Designing a minibinder against tubulin-specific chaperone A

Our target is tubulin-specific chaperone A from the Acariformes, a group of mites. Its sequence, which may be one domain of the protein, is: MADSRVKQLRIKTGVLKRVLKEKEVYEKEVENEKQRLNKMINEAKDEYDIRKQEEVINETLMMLPDCQKRIYNAYNDLKSLLQESEEDLQGTEDFETAKQVLSQVAV

The site is a helical surface. One stretch is rich in basic residues, including Arg10, Arg18 and Lys21, with Ile11 and Gly14 among them. Further along come Glu22, Tyr26 and Glu29, and another stretch supplies Thr60, Met63, Asp66, Lys69 and Arg70.

We start from a helical minibinder of 87 residues: GKKELLKLLKEKIEEAREEILEEVKRIDVKDKVDEVKDVFDDRLDNLVILMDELEDEFSEEDDEEILKLIAAVYKEVFRRIEREAKR

This is the structural model for those sequences.
């Protein structure tokens, strides 16, 4: 019973960590892609090439709403498991780690 | 050792990528887009489970490297699914 719930805590914590990391990767990609666009503008690159770079930025931005949806679902999944596990697992390392990861989610 | 396990995880991620992209080519109806995404998410979540079972073998830097690879593969798959859904 407790072993199964501890494993579920690890799994759901890992899933939330994965999606949070994926969002961070895309956010960094957007910043890098914007820097590339600024460089192209400063170098007076062709307007067609500039528009293609803008499309690259938009493609990466499209990943963010999907990430938010998956974060919301993973957040609620983990939160529910924490509430069910509090009496049995409060104070364990896995429980506290899950709480920490959960707290990293804005709202 | 660690390098061999890390290499194996990267190979499993590449195998999942190739398999799901083949399924994406076969999408003939828009309704299957969400189904294919769910299958791919499950495959990647299973890799995260494997990483958890091997936690003593990997550093935080190794975990970060694998998670970055997963994010890149997910973006490629997502773009391909969206492109096929427009056909």
């Amino acid at each position: 019973m407790a072993d199964s719930r501890v494993k579920q805590l690890r799994i759901k914590t890992g899933v939330l960590k994965r999606v949070l990391k994926e969002k961070e990767v895309y956010e960094k990609e957007v910043e890098n892609e914007k820097q590339r666009l600024n460089k192209m503008i400063n170098e007076a690159k062709d307007e067609y090439d500039i528009r293609k770079q803008e499309e690259v930025i938009n493609e990466t931005l499209m990943m963010l709403p999907d990430c938010q949806k998956r974060i919301y679902n993973a957040y609620n999944d983990l939160k529910s498991l924490l509430q069910e596990s509090e009496e049995d697992l409060q104070g364990t390392e896995d429980f506290e780690t899950a709480k920490q990861v959960l707290s990293q989610v804005a709202v | 050792g660690k390098k061999e396990l890390l290499k194996l995880l990267k190979e499993k991620i590449e195998e999942a990528r190739e398999e799901i992209l083949e399924e994406v080519k076969r999408i003939d109806v828009k309704d299957k887009v969400d189904e294919v995404k769910d299958v791919f998410d499950d495959r990647l979540d299973n890799l995260v489970i494997l990483m958890d079972e091997l936690e003593d073998e990997f550093s935080e830097e190794d975990d970060e490297e694998i998670l970055k690879l997963i994010a890149a593969v997910y973006k490629e798959v997502f773009r391909r699914i969206e492109r096929e859904a427009k056909r």

It meets the target with its second and third helices. At each step we make one or more substitutions in the working design, meaning the best so far, and compare the two. Every structure and effect I describe is computed, with outcomes taken from a prediction model's score for the interface, and none has been confirmed by experiment.

Step 1. We begin with D45E in the binder's second helix, where Asp45 rests against the target's Val15 and forms a salt bridge with its Arg18. Predicted binding is essentially unchanged. The longer glutamate only grazes Val15 and gives up the salt bridge, which suggests that this pairing adds little to the starting interface. We keep the aspartate.

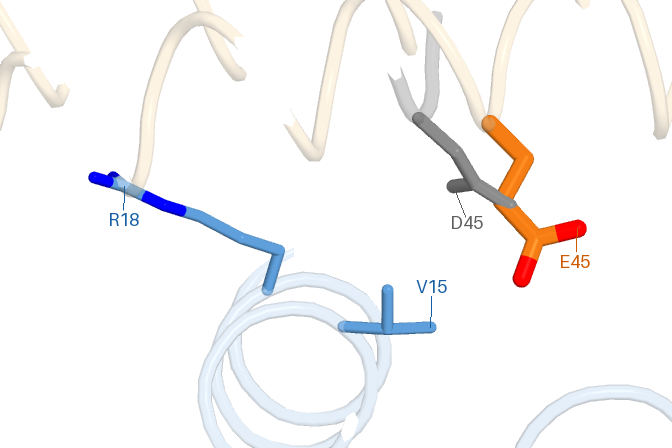
D45E beside the target's Val15 and Arg18, with the old side chain in gray, the new one in orange and target residues in blue. In every panel, a dashed line is a polar contact in that particular model; the text counts only contacts that most of the models share.

Step 2. Two turns along the helix, D52N removes the charge from Asp52, which just brushes the target's Arg10. The variant is about level by the score. Asn52 lies against the target's Gly14 and hydrogen-bonds to Arg18 and the backbone of Ile11, while the binder's Tyr74 loses contact with the target's Met63 and Asp66. Gains and losses may cancel, and the working design stays as it is.

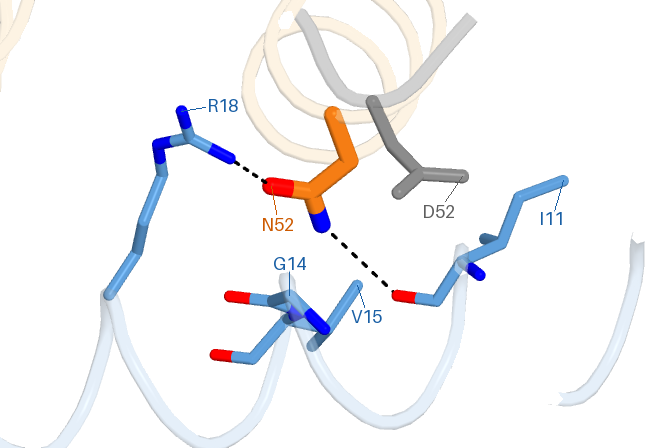
D52N near the target's Ile11, Gly14, Val15 and Arg18, with the old binder laid onto the new pose.

Step 3. Now take a pair, I49M/F78Y. The binder's Ile49 touches the target's Ile11, and Phe78, in the third helix, lies against the target's Met63 and Asp66. The model sees no real difference in binding. Both new side chains keep the same partners, so these positions seem to tolerate conservative substitutions, at least together. Neither is carried forward.

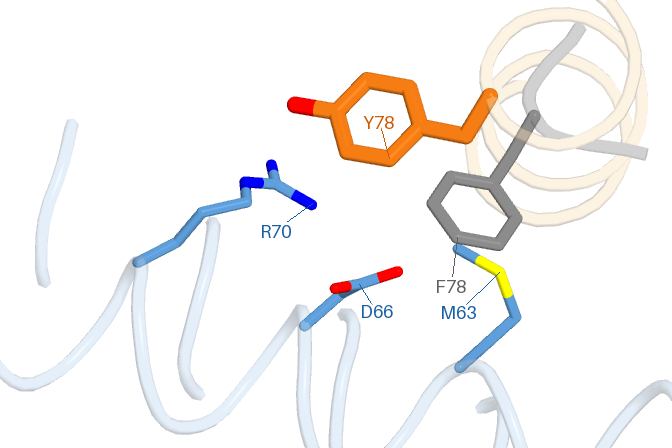
F78Y with the target's Met63, Asp66 and Arg70.

Step 4. D41S puts a small, neutral side chain in place of the binder's Asp41, which forms a salt bridge with the target's Arg18. Predicted binding is improved, and Ser41 enters the working design. The serine makes only glancing contact with the target's Asp66 and Arg70, but its neighbours find new partners. The binder's Asp38 pairs with the target's Lys69 and its Asp45 with Arg70, while Arg18 is now held by the binder's Asp52, Glu55 and Asp63. A likely reading is that the second helix settles into a different position, where an aspartate at 41 would sit uncomfortably near the target's Asp66.

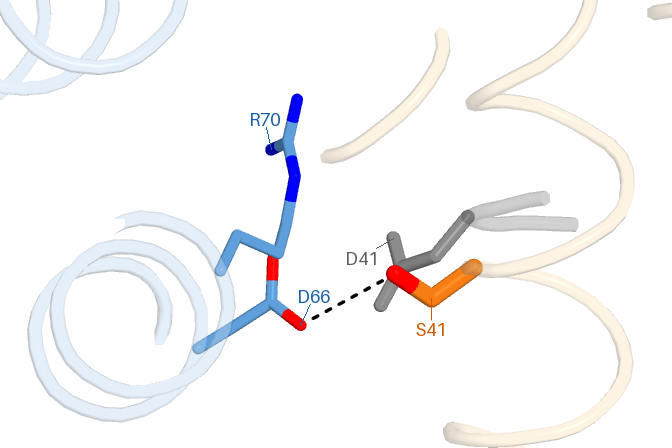
D41S near the target's Asp66 and Arg70, with the old binder laid onto the new pose.

Step 5. E55W/A71Y introduces two aromatic rings. Glu55, in a binder loop, pairs with the target's Arg18. Ala71, in the third helix, sits against the target's Glu22 and Tyr26, with a backbone hydrogen bond to the latter. This variant is far less likely to bind, by the model, which cannot place it reliably on the target. Crowding at position 71 is plausible, as is the loss of the loop's salt bridge, but we cannot separate them. We keep neither substitution.

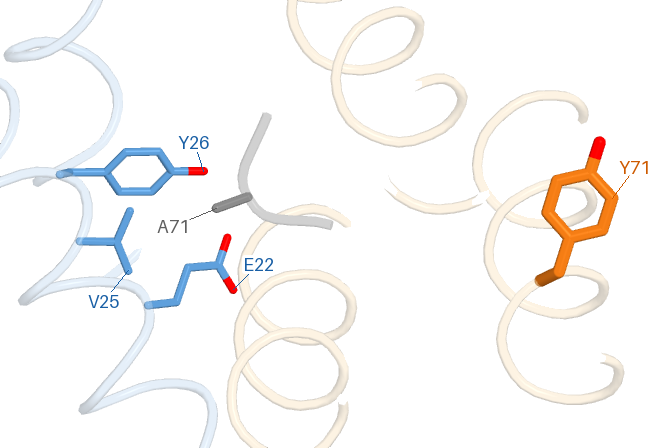
A71Y laid onto the earlier design's pose, beside the target's Glu22, Val25 and Tyr26.

Step 6. With A71L we change only that alanine, the one against the target's Glu22 and Tyr26. Predicted binding is reduced. Leucine reaches the target's Tyr26, Glu29 and Met63, but the binder's Lys75 loses its salt bridge to Glu29, and its Asp52 loses the one to Arg18. The extra bulk probably disturbs pairings worth more than the new packing, so alanine stays.

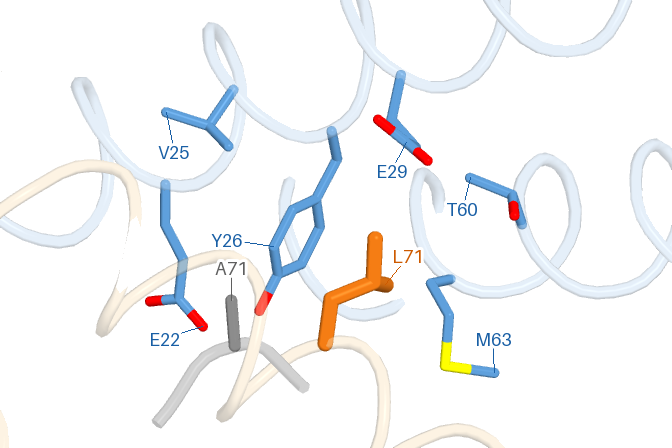
A71L among the target's Glu22, Tyr26, Glu29 and Met63.

Step 7. K37E reverses a charge in the second helix. The binder's Lys37 pairs with the target's Asp66 in the starting design, but has no consistent partner in the working design. The variant is predicted to bind much more weakly, and we set it aside. Glu37 finds no partner either, yet the salt bridges from the binder's Asp38 and Asp45 to the target's Lys69 and Arg70 disappear, and Asp45 returns to Arg18. Perhaps another negative charge makes this acidic stretch harder to hold near Asp66. A residue can evidently matter to the prediction without a direct contact.

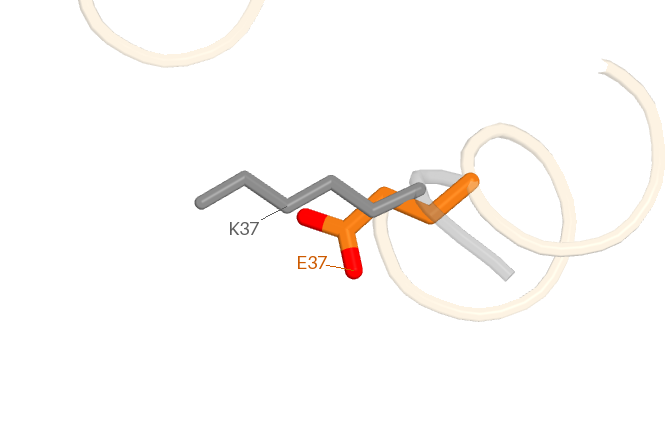
K37E, with the old binder laid onto the new pose and no target residue close enough to be drawn.

Step 8. In the third helix we try A71E/K75Q. Ala71 lies against the target's Glu22 and Tyr26. The binder's Lys75 forms salt bridges with the target's Glu29 and Glu33, hydrogen-bonds to Thr60, and runs alongside Thr60 and Met63. The pair is predicted to impair binding severely, and no dependable arrangement of the complex emerges. Adding an acid and removing a base probably both clash with this acidic patch, though their shares are unknown. The working design stands.

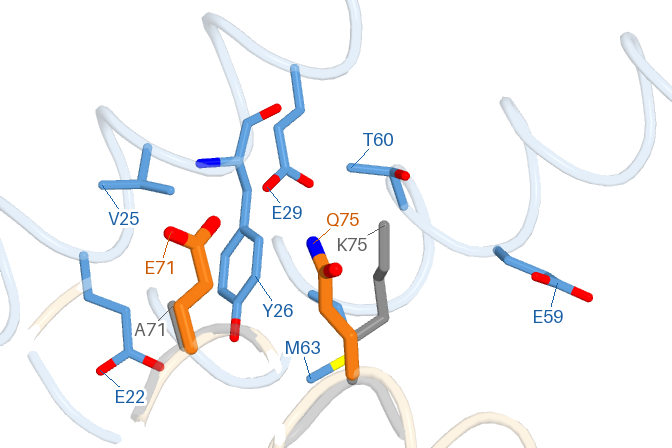
A71E/K75Q laid onto the earlier design's pose, near the target's Glu22, Tyr26, Glu29, Thr60 and Met63.

Step 9. What about a positive charge there? A71K puts lysine where the binder's alanine meets the target's Glu22 and Tyr26. Predicted binding is sharply reduced, and the binder's placement is too uncertain to read contacts from. Lysine might seem a match for the nearby glutamates, but taken with the leucine result, this points to a shortage of room whatever the charge. We retain Ala71.

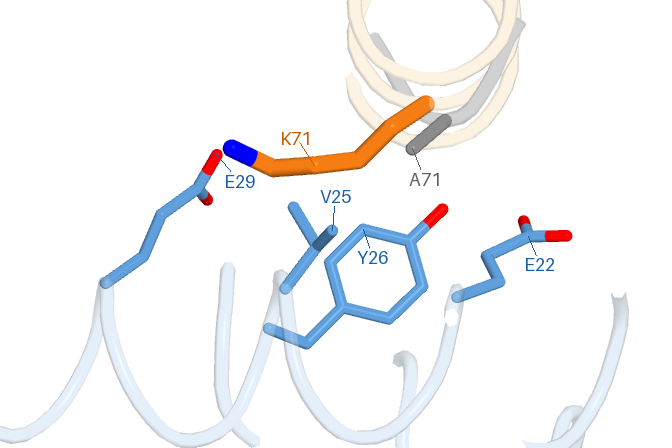
A71K laid onto the earlier design's pose, with the target's Glu22, Val25, Tyr26 and Glu29.

Step 10. K68R exchanges one base for another at the binder's Lys68, which now only skims the target's Val25. The variant is inferior by the score, so lysine remains. Arg68 makes no lasting contact with the target, and the contacts do not explain the decline.

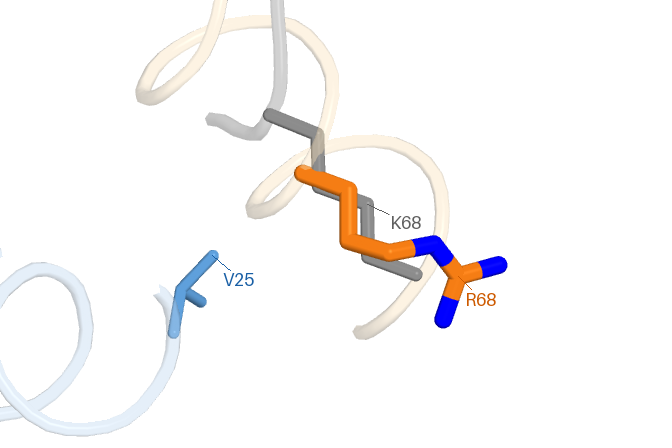
K68R beside the target's Val25.

Step 11. D38L/D52K replaces two acids in the second helix. Asp38 pairs with the target's Lys69, while Asp52 rests on the target's Gly14 and pairs with Arg18. This design is predicted to bind more weakly and is dropped. Leu38 has no regular partner, and Lys52 keeps only the contact with Gly14. The binder's Ile49 regains the target's Ile11, but that apparently cannot make up for the missing salt bridges. We cannot tell which substitution costs more.

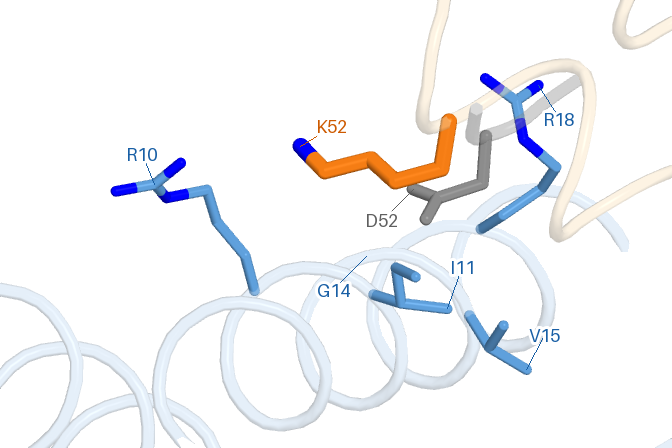
D52K with the target's Arg10, Ile11, Gly14, Val15 and Arg18.

Step 12. Next comes M51F/K75R. The binder's Met51 leans on the target's Arg18, and its Lys75 engages the target's Glu29, Glu33, Thr60 and Met63. By the score, the result is far inferior, and we keep neither. Phe51 still touches Arg18, but that arginine loses its salt bridges to the binder's Asp52 and Asp63. Arg75 holds on to Glu29, Thr60 and Met63 but lets go of Glu33. Either larger side chain could be upsetting the charge pairs around it.

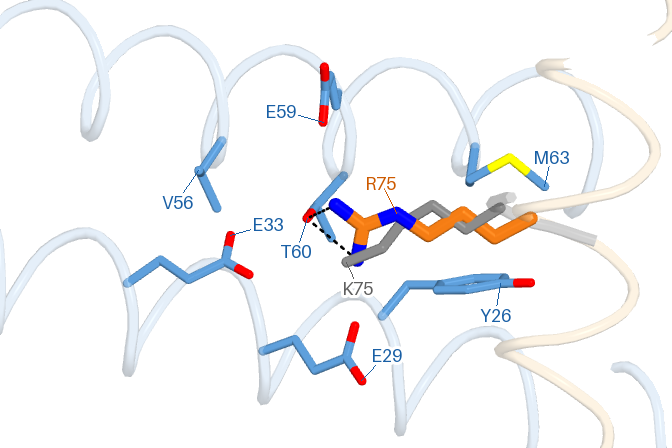
K75R among the target's Tyr26, Glu29, Glu33, Thr60 and Met63.

Step 13. Y74K trades a ring for a flexible, charged chain in the third helix. Tyr74 lies against the target's Glu22 and Arg70 and hydrogen-bonds to that arginine. Predicted binding is greatly improved, and Lys74 joins Ser41 in the working design. The lysine forms salt bridges with the target's Glu22 and Asp66 and touches Met63. The binder's Asp38 and Asp42 gain contacts with the target's Arg70, although its Met51, Glu55 and Asp63 release Arg18. The likely lesson is that a spot between two target acids suits a positive charge better than an aromatic ring.

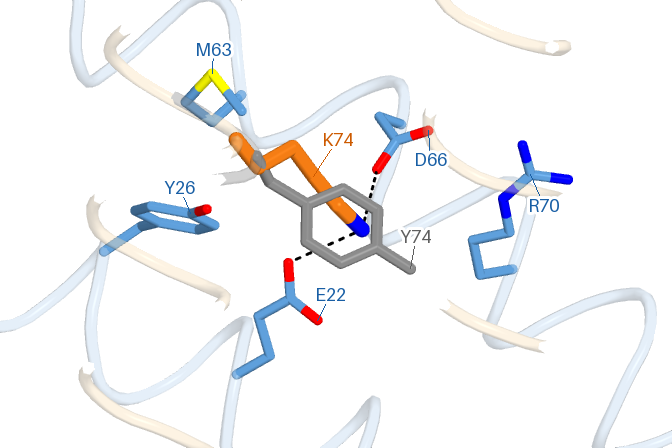
Y74K with the target's Glu22, Tyr26, Met63, Asp66 and Arg70.

Step 14. Further along that helix we make F78R/E82L. Phe78 covers the target's Met63 and Asp66, and Glu82 touches the target's Met62. The model finds this variant much less likely to bind and gives it no trustworthy position on the target. Losing the ring over Met63 is a reasonable suspect, since the variant with tyrosine there holds its level, but Leu82 may contribute too. Both original residues stay.

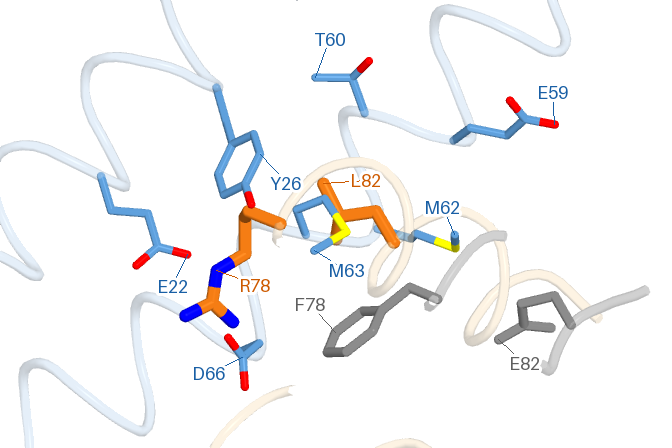
F78R/E82L laid onto the earlier design's pose, near the target's Glu59, Met62, Met63 and Asp66.

Step 15. S41V returns us to the binder's Ser41, which by now hydrogen-bonds to the target's Asp66 and nestles against Arg70. The substitution is predicted to impair binding heavily, leaving no reliable complex to inspect. Valine is branched and has no hydroxyl to offer. Since aspartate also scores below serine, I infer that this position suits something small, polar and uncharged. We keep the serine.

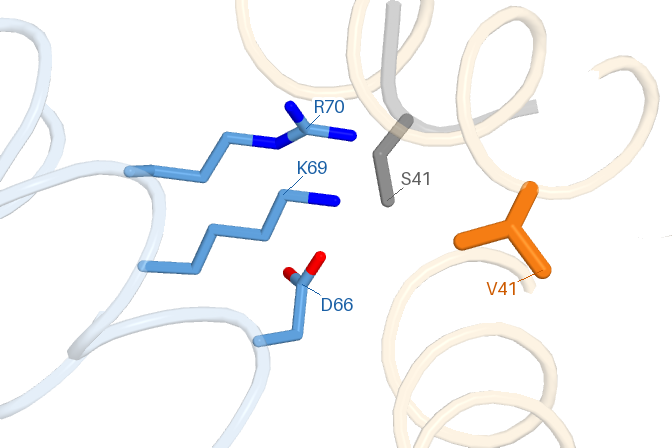
S41V laid onto the earlier design's pose, beside the target's Asp66, Lys69 and Arg70.

Step 16. V48A/E55P trims the binder's Val48, which presses on the target's Arg18, and puts proline in the loop at Glu55, now only fleetingly in touch with the target's Arg10. The variant is predicted to bind more tightly, and we adopt both substitutions. Ala48 still meets Arg18, while Pro55 has no persistent contact. The binder's Ile49 regains the target's Ile11, though its Leu67 and Lys74 give up some packing. A smaller side chain may let the helix sit closer, or proline may stiffen the loop, but neither is tested alone.

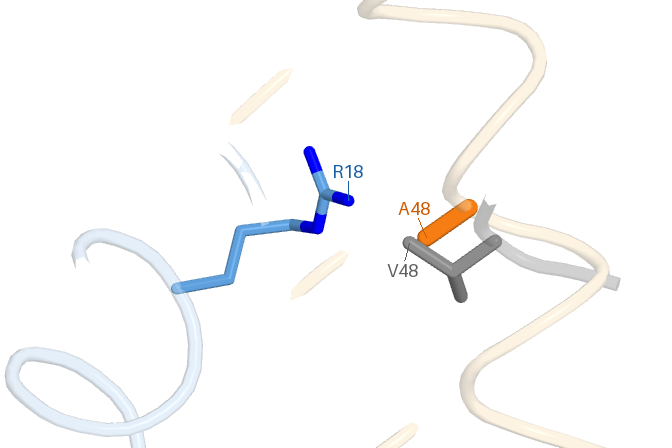
V48A beside the target's Arg18.

The best design of the series therefore carries D41S/V48A/E55P/Y74K. It is far superior to the start by the score, and its interface is predicted with confidence. Its sequence is: GKKELLKLLKEKIEEAREEILEEVKRIDVKDKVDEVKDVFSDRLDNLAILMDELPDEFSEEDDEEILKLIAAVKKEVFRRIEREAKR

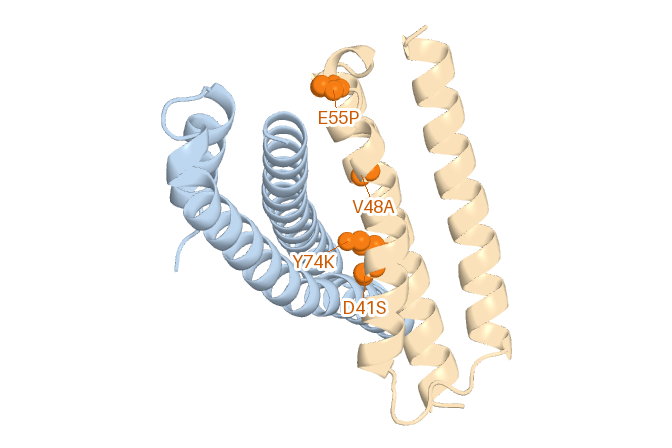
The whole final complex, with the target in pale blue, the binder in pale orange and the side chains that differ from the start as orange spheres.

So what does this target want from a binder? On the third helix, the predictions favor lysines facing the target's acids: Lys74 pairs with Glu22 in the final complex, and Lys75 with Glu29 and Glu33. They favor a very small residue at binder position 71, against the target's Tyr26, and probably an aromatic ring at 78, over the target's Met63.

On the second helix, they favor serine at 41, next to the target's Asp66, and acids facing the target's bases. The binder's Asp38, Asp42 and Asp45 gather around Lys69 and Arg70, and its Asp52 pairs with Arg18. Ile49 adds a hydrophobic contact with the target's Ile11, and the binder's Ala48 and Pro55 are favored as a pair.

The predictions argue against bulk at binder position 71, aspartate or valine at 41, glutamate at 37 and arginine at 68. With less certainty, because those substitutions come in pairs, they also argue against replacing Lys75, putting a charge at 78, or giving up the acids at 38 and 52.